The surface this nanobody covered on its target, a eukaryotic nuclear transport factor 2-like protein, ran from the N-terminus across a largely nonpolar helical patch to the edge of a nearby strand. Every structure and binding effect here was computed, and nothing was measured.

Target: MDPDAVSKAFVEHYYSTFDANRPGLANLYQDSSMLTFEGQKIQGSQAITAKLNSLPFQQCQHHISTVDCQPSGTGGMLVFVSGTLQLAGEQHALKFSQMFHLMPTPQQSFYVQNDIFRLNYA

Starting nanobody: EVQLVESGGGLVQPGGSLTLSCAASGFTFSSYGMAWYRQAPGKKRELVAGVSVGGSTNYMDSVKGRFTISRDNAKNSVYLQMNSLRAEDTAVYYCAATVNDIPIPVYWGQGTLVTVSS

Numbering is sequential along each chain, with no antibody scheme applied. At the start, CDR3 carried the interface. Its I102 lay against target H13, N27 and L28, I104 against A9 and H13, V106 against A5, V6 and A9, and Y107 against A5. Binder N100 hydrogen-bonded to the backbone of target F110. Each mutant was built on the current lead, initially this design, and compared with it.

With I102Q and I104F, computed binding went down sharply. The model could no longer place the nanobody reliably. Glutamine may have been too polar beside target L28, or phenylalanine too bulky against A9 and H13.

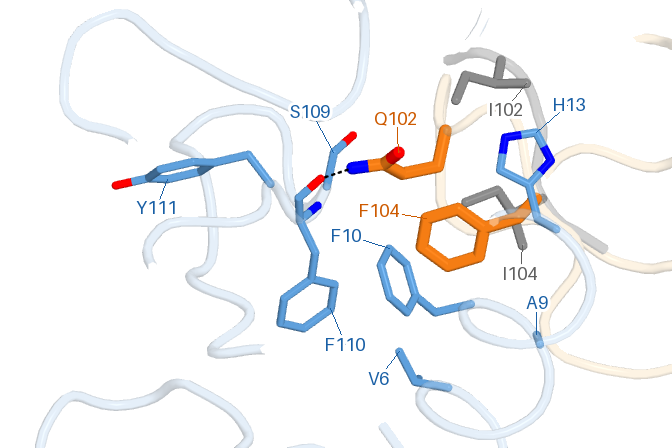
Binder I102Q and I104F near target A9, H13 and F110, with old side chains gray, new ones orange and target residues blue. In every panel, a dashed line is a polar contact in that particular model; the text goes by what most predictions agree on, which may be fewer bonds.

V53L, in CDR2, made the modelled interaction stronger and became the current lead. Valine had made no consistent contact, whereas the longer leucine reached target Q108, plausibly adding support outside CDR3. Binder V99 also picked up target S109, N100 moved its hydrogen bond from the backbone of target F110 to that of Q107, and I102 lost target H13.

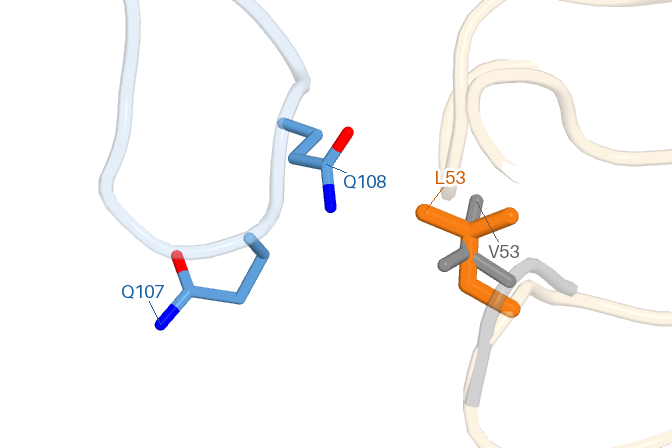
Binder V53L beside target Q107 and Q108.

Combining L53S with V99L weakened the modelled interaction greatly, leaving no dependable pose. Serine probably fell short of target Q108, while leucine may have crowded the spot where V99, in CDR3, met target S109 and F110.

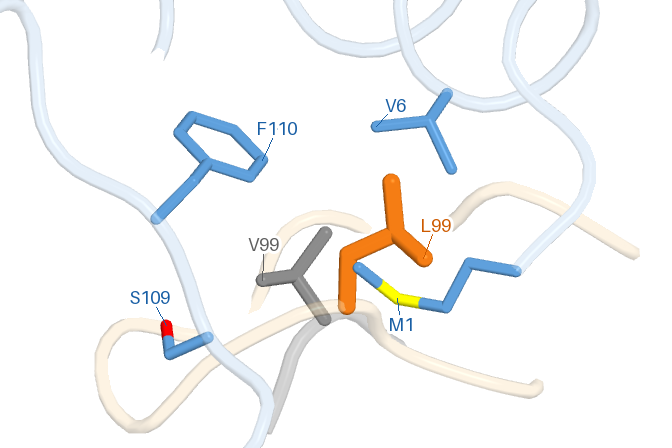
Binder V99L, overlaid on the earlier pose, near target S109 and F110.

N100H with Y107H sent computed binding far down. N100 had bonded to the target Q107 backbone through its side chain and to S109 through its own backbone, while Y107 had rested on target A5. Histidine may have matched neither the amide's geometry nor tyrosine's broad face, though the new contacts were too uncertain to read.

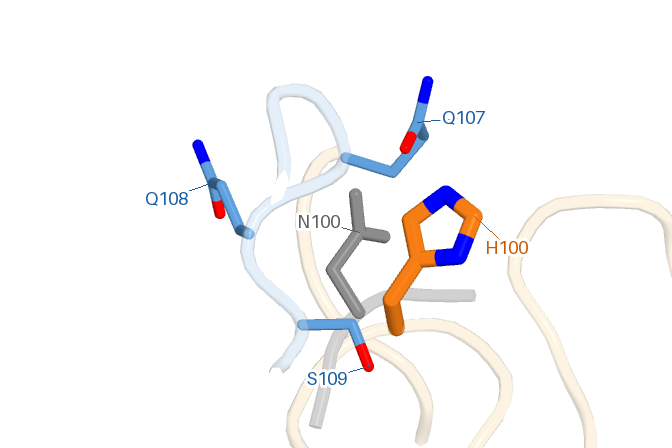
Binder N100H with target Q107, Q108 and S109.

The pair V99L and N100Q also gave a much weaker modelled interaction, without a trustworthy pose. Each mutation kept the chemistry but added a carbon, suggesting that length mattered for at least one of these residues along target Q107 to F110.

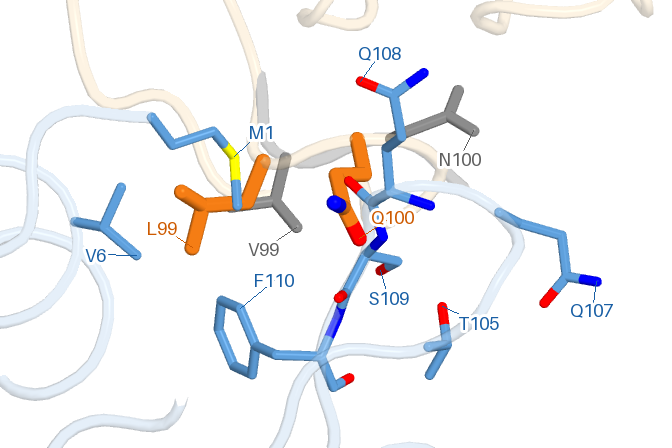
Binder V99L and N100Q, overlaid on the earlier pose, along target Q107 to F110.

Computed binding fell steeply for S31N plus N100R. S31, in CDR1, had only grazed target M1 and Q108. That made the long, charged arginine at a hydrogen-bonding position the likelier cause, although no reliable structure emerged to check.

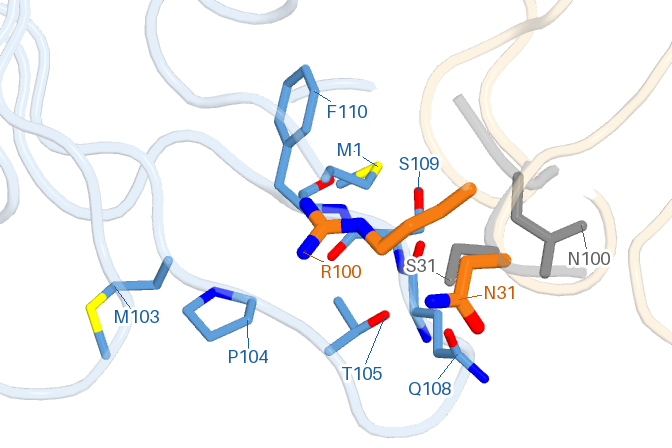
Binder S31N and N100R, overlaid on the earlier pose, near target M1, Q108 and S109.

L53I together with Y107H left the modelled interaction much weaker and its geometry unresolved. Isoleucine branches closer to the backbone and may have fitted target Q108 poorly, and the smaller, more polar histidine may have covered target A5 less well.

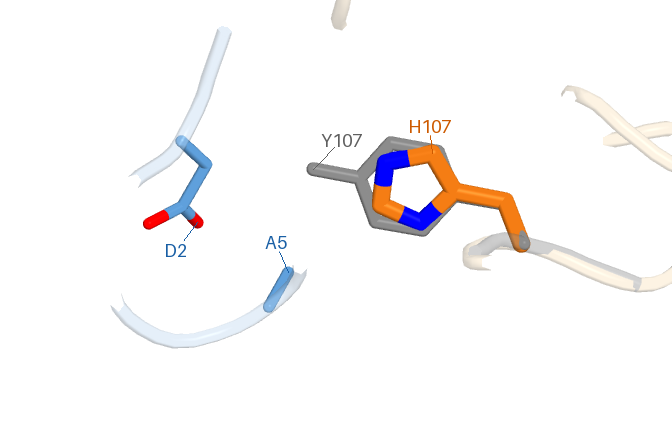
Binder Y107H, overlaid on the earlier pose, beside target D2 and A5.

With D101G and I102L, computed binding went up, and both CDR3 mutations were carried forward. D101 had only brushed target Q107, and glycine made no lasting contact. Leucine sat on target L28 just as isoleucine had. The contacts did not explain the gain, though an easier loop turn or a better side-chain fit could have contributed.

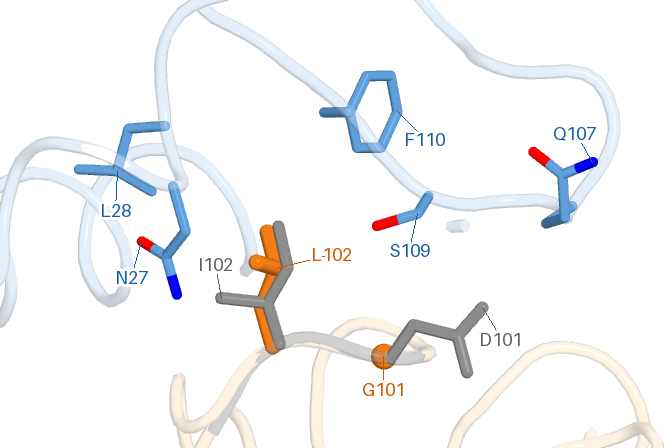
Binder D101G and I102L near target N27, L28 and Q107.

N100F alone caused a large drop in computed binding, and the nanobody had no clear placement. Phenylalanine's side chain could not make asparagine's hydrogen bond to the target Q107 backbone. Together with the histidine, glutamine and arginine mutants, this suggested a need for a short, precisely placed polar group.

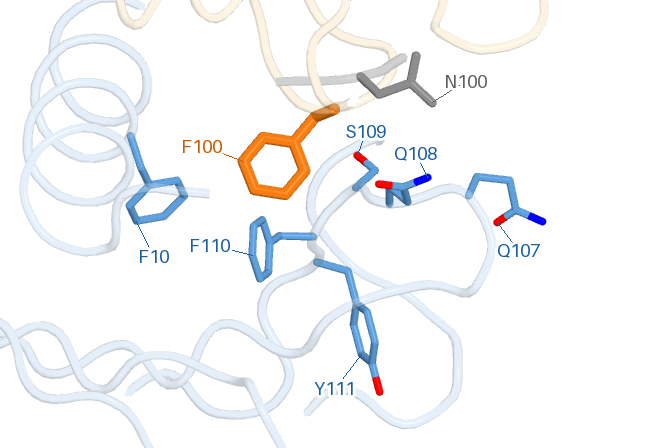
Binder N100F, overlaid on the earlier pose, near target F10 and Q107 to Y111.

The reversion L102I made the modelled interaction weaker. Both isomers contacted target L28, so the difference probably lay in shape. This showed that leucine was preferred here, at least with G101 next to it.

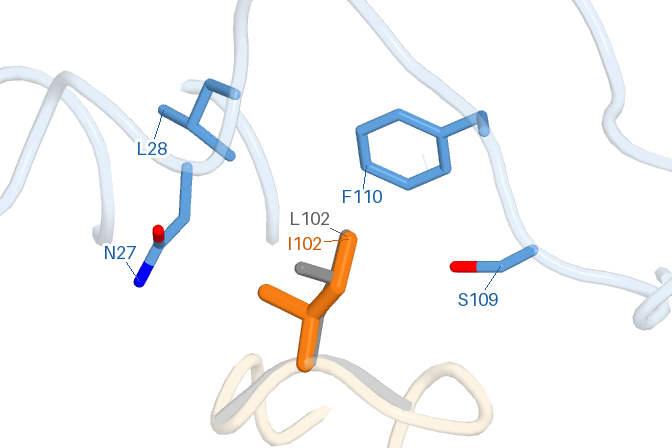
Binder L102I with target N27, L28, S109 and F110.

S31Y and V106F brought computed binding down heavily, with no convincing pose. V106 had nestled against target A5, V6 and A9, where an aromatic ring may not have fitted. Tyrosine also added bulk where S31 had skimmed target M1 and Q108.

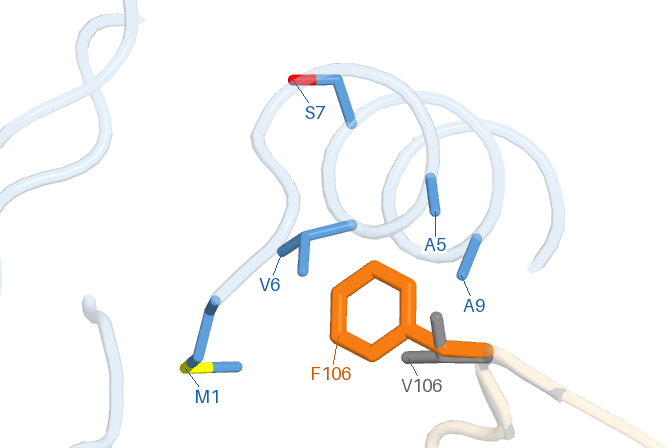
Binder V106F, overlaid on the earlier pose, against target A5, V6 and A9.

After Y32A, in CDR1, the modelled interaction was far weaker. The tyrosine had lain against target M1, and without it the model settled on no reliable arrangement. Lost packing was the simplest reading of this mutant taken alone.

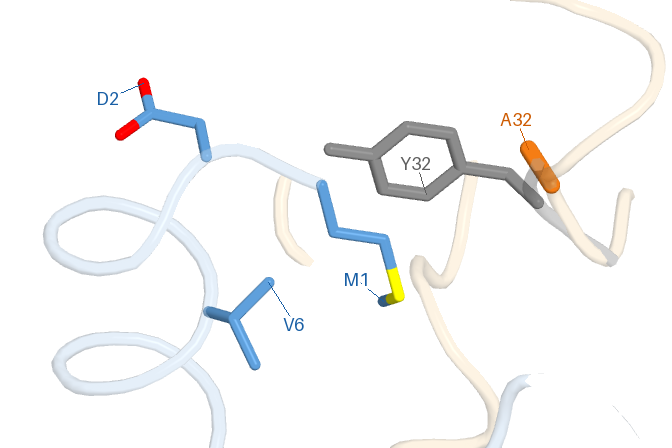
Binder Y32A, overlaid on the earlier pose, near target M1, D2 and V6.

Y32A paired with P103Q raised computed binding, and this mutant became the current lead. A32 still touched target M1, so the ring was not essential. P103 had made a backbone hydrogen bond to target H13, while Q103 had no persistent contact. Meanwhile, binder V106 and Y107 both gained contact with target M1, and Y107 hydrogen-bonded to the target D2 backbone. Removing proline may have let CDR3 settle around the N-terminus, using room that the smaller A32 left. P103Q reversed the effect of Y32A, but was never tried alone.

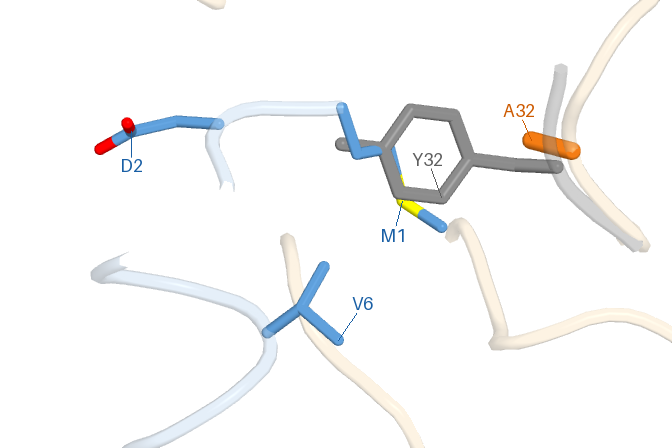
Binder Y32A with target M1, D2 and V6.

For L102T with Y107D, the modelled interaction weakened drastically and the pose became uncertain. Threonine offered less nonpolar surface to target L28. Aspartate removed the ring that had covered target M1 and A5, and may have been repelled by D2.

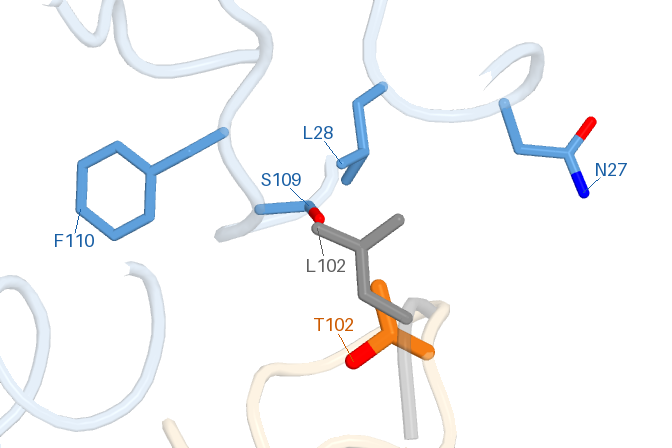
Binder L102T, overlaid on the earlier pose, near target N27 and L28.

L102I plus Y107N lowered computed binding a great deal, leaving no credible pose. L102I had been a milder setback on an earlier lead, so Y107N probably added to the loss. Asparagine was likely too short to cover target M1 and A5 while reaching the D2 backbone.

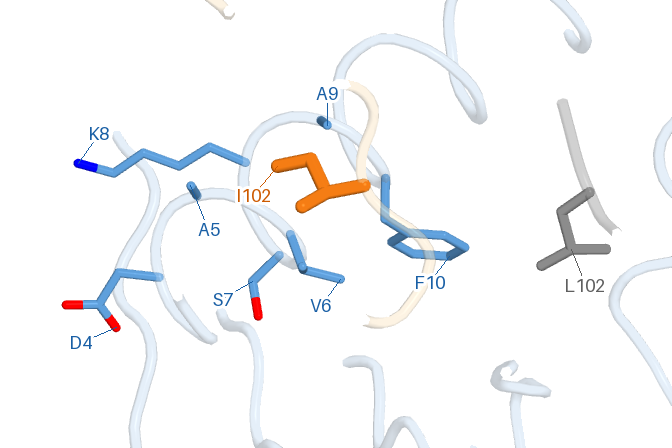
The mutant carrying L102I, overlaid on the earlier pose, with target D4 to F10 drawn.

S31R and P105R made the modelled interaction much weaker. The original residues had made only glancing contact, with target Q108 and A9 respectively, so lost contacts explained little. Two large cations may have been hard to accommodate, or the loop may have needed proline, but the structure was too uncertain to say.

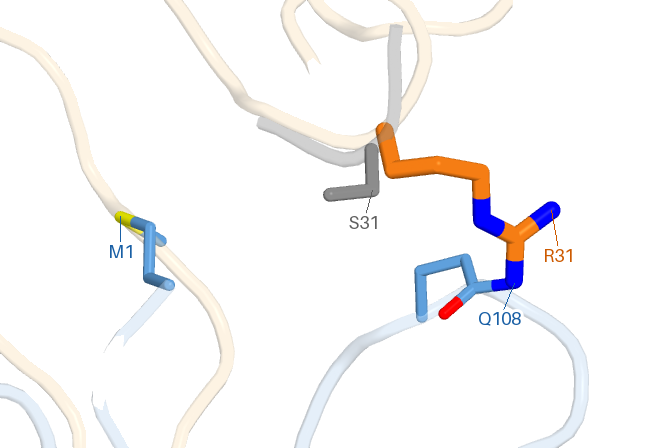
Binder S31R, overlaid on the earlier pose, near target M1 and Q108.

With S31T and Y107K, computed binding dropped steeply and no clear pose remained. Threonine was a modest change at the rim near target Q108. More likely, flexible lysine could not replace the ring on target M1 and A5, even with the acidic D2 nearby.

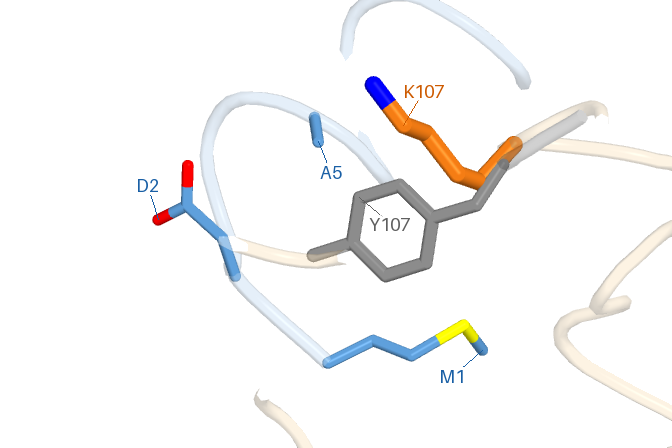
Binder Y107K, overlaid on the earlier pose, beside target M1, D2 and A5.

P105G by itself greatly weakened the modelled interaction, and the nanobody could not be placed with confidence. Since proline had hardly touched target A9, its role was probably to hold the neighboring I104 and V106 in position, which would also fit the arginine result.

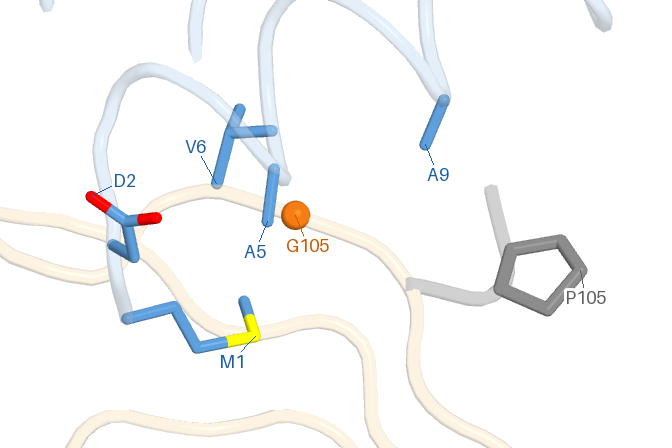
Binder P105G, overlaid on the earlier pose, near target A5, V6 and A9.

The best design overall carried Y32A, V53L, D101G, I102L and P103Q, and its computed binding was far above that of the start.

Final nanobody: EVQLVESGGGLVQPGGSLTLSCAASGFTFSSAGMAWYRQAPGKKRELVAGVSLGGSTNYMDSVKGRFTISRDNAKNSVYLQMNSLRAEDTAVYYCAATVNGLQIPVYWGQGTLVTVSS

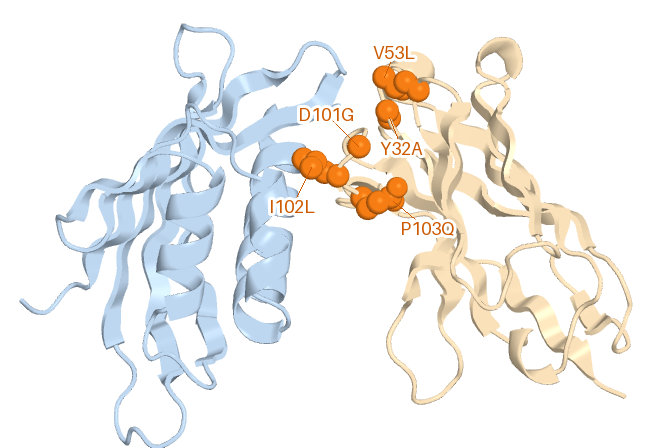
The whole final complex, with the target pale blue, the binder pale orange and side chains that differ from the start as orange spheres.

For this target, the predictions favored a CDR3 that laid aliphatic side chains over the helical patch: leucine at 102 on target L28, isoleucine at 104 on A9 and H13, and valine at 106 on M1, A5, V6 and A9. They favored tyrosine at 107 to cover target M1 and A5 and bond to the D2 backbone. Along the strand, they favored asparagine at 100 for hydrogen bonds to target Q107 and S109, supported by valine at 99 on F110 and leucine at 53 on Q108. Proline was preferred at binder position 105, and alanine at 32 was favored only alongside glutamine at 103.

The clearest things to avoid were an aromatic ring at 100, glycine at 105 and Y32A alone. Paired mutations also argued, less directly, against extra bulk at 99, 104 or 106, polar residues at 102, and smaller or charged replacements for Y107.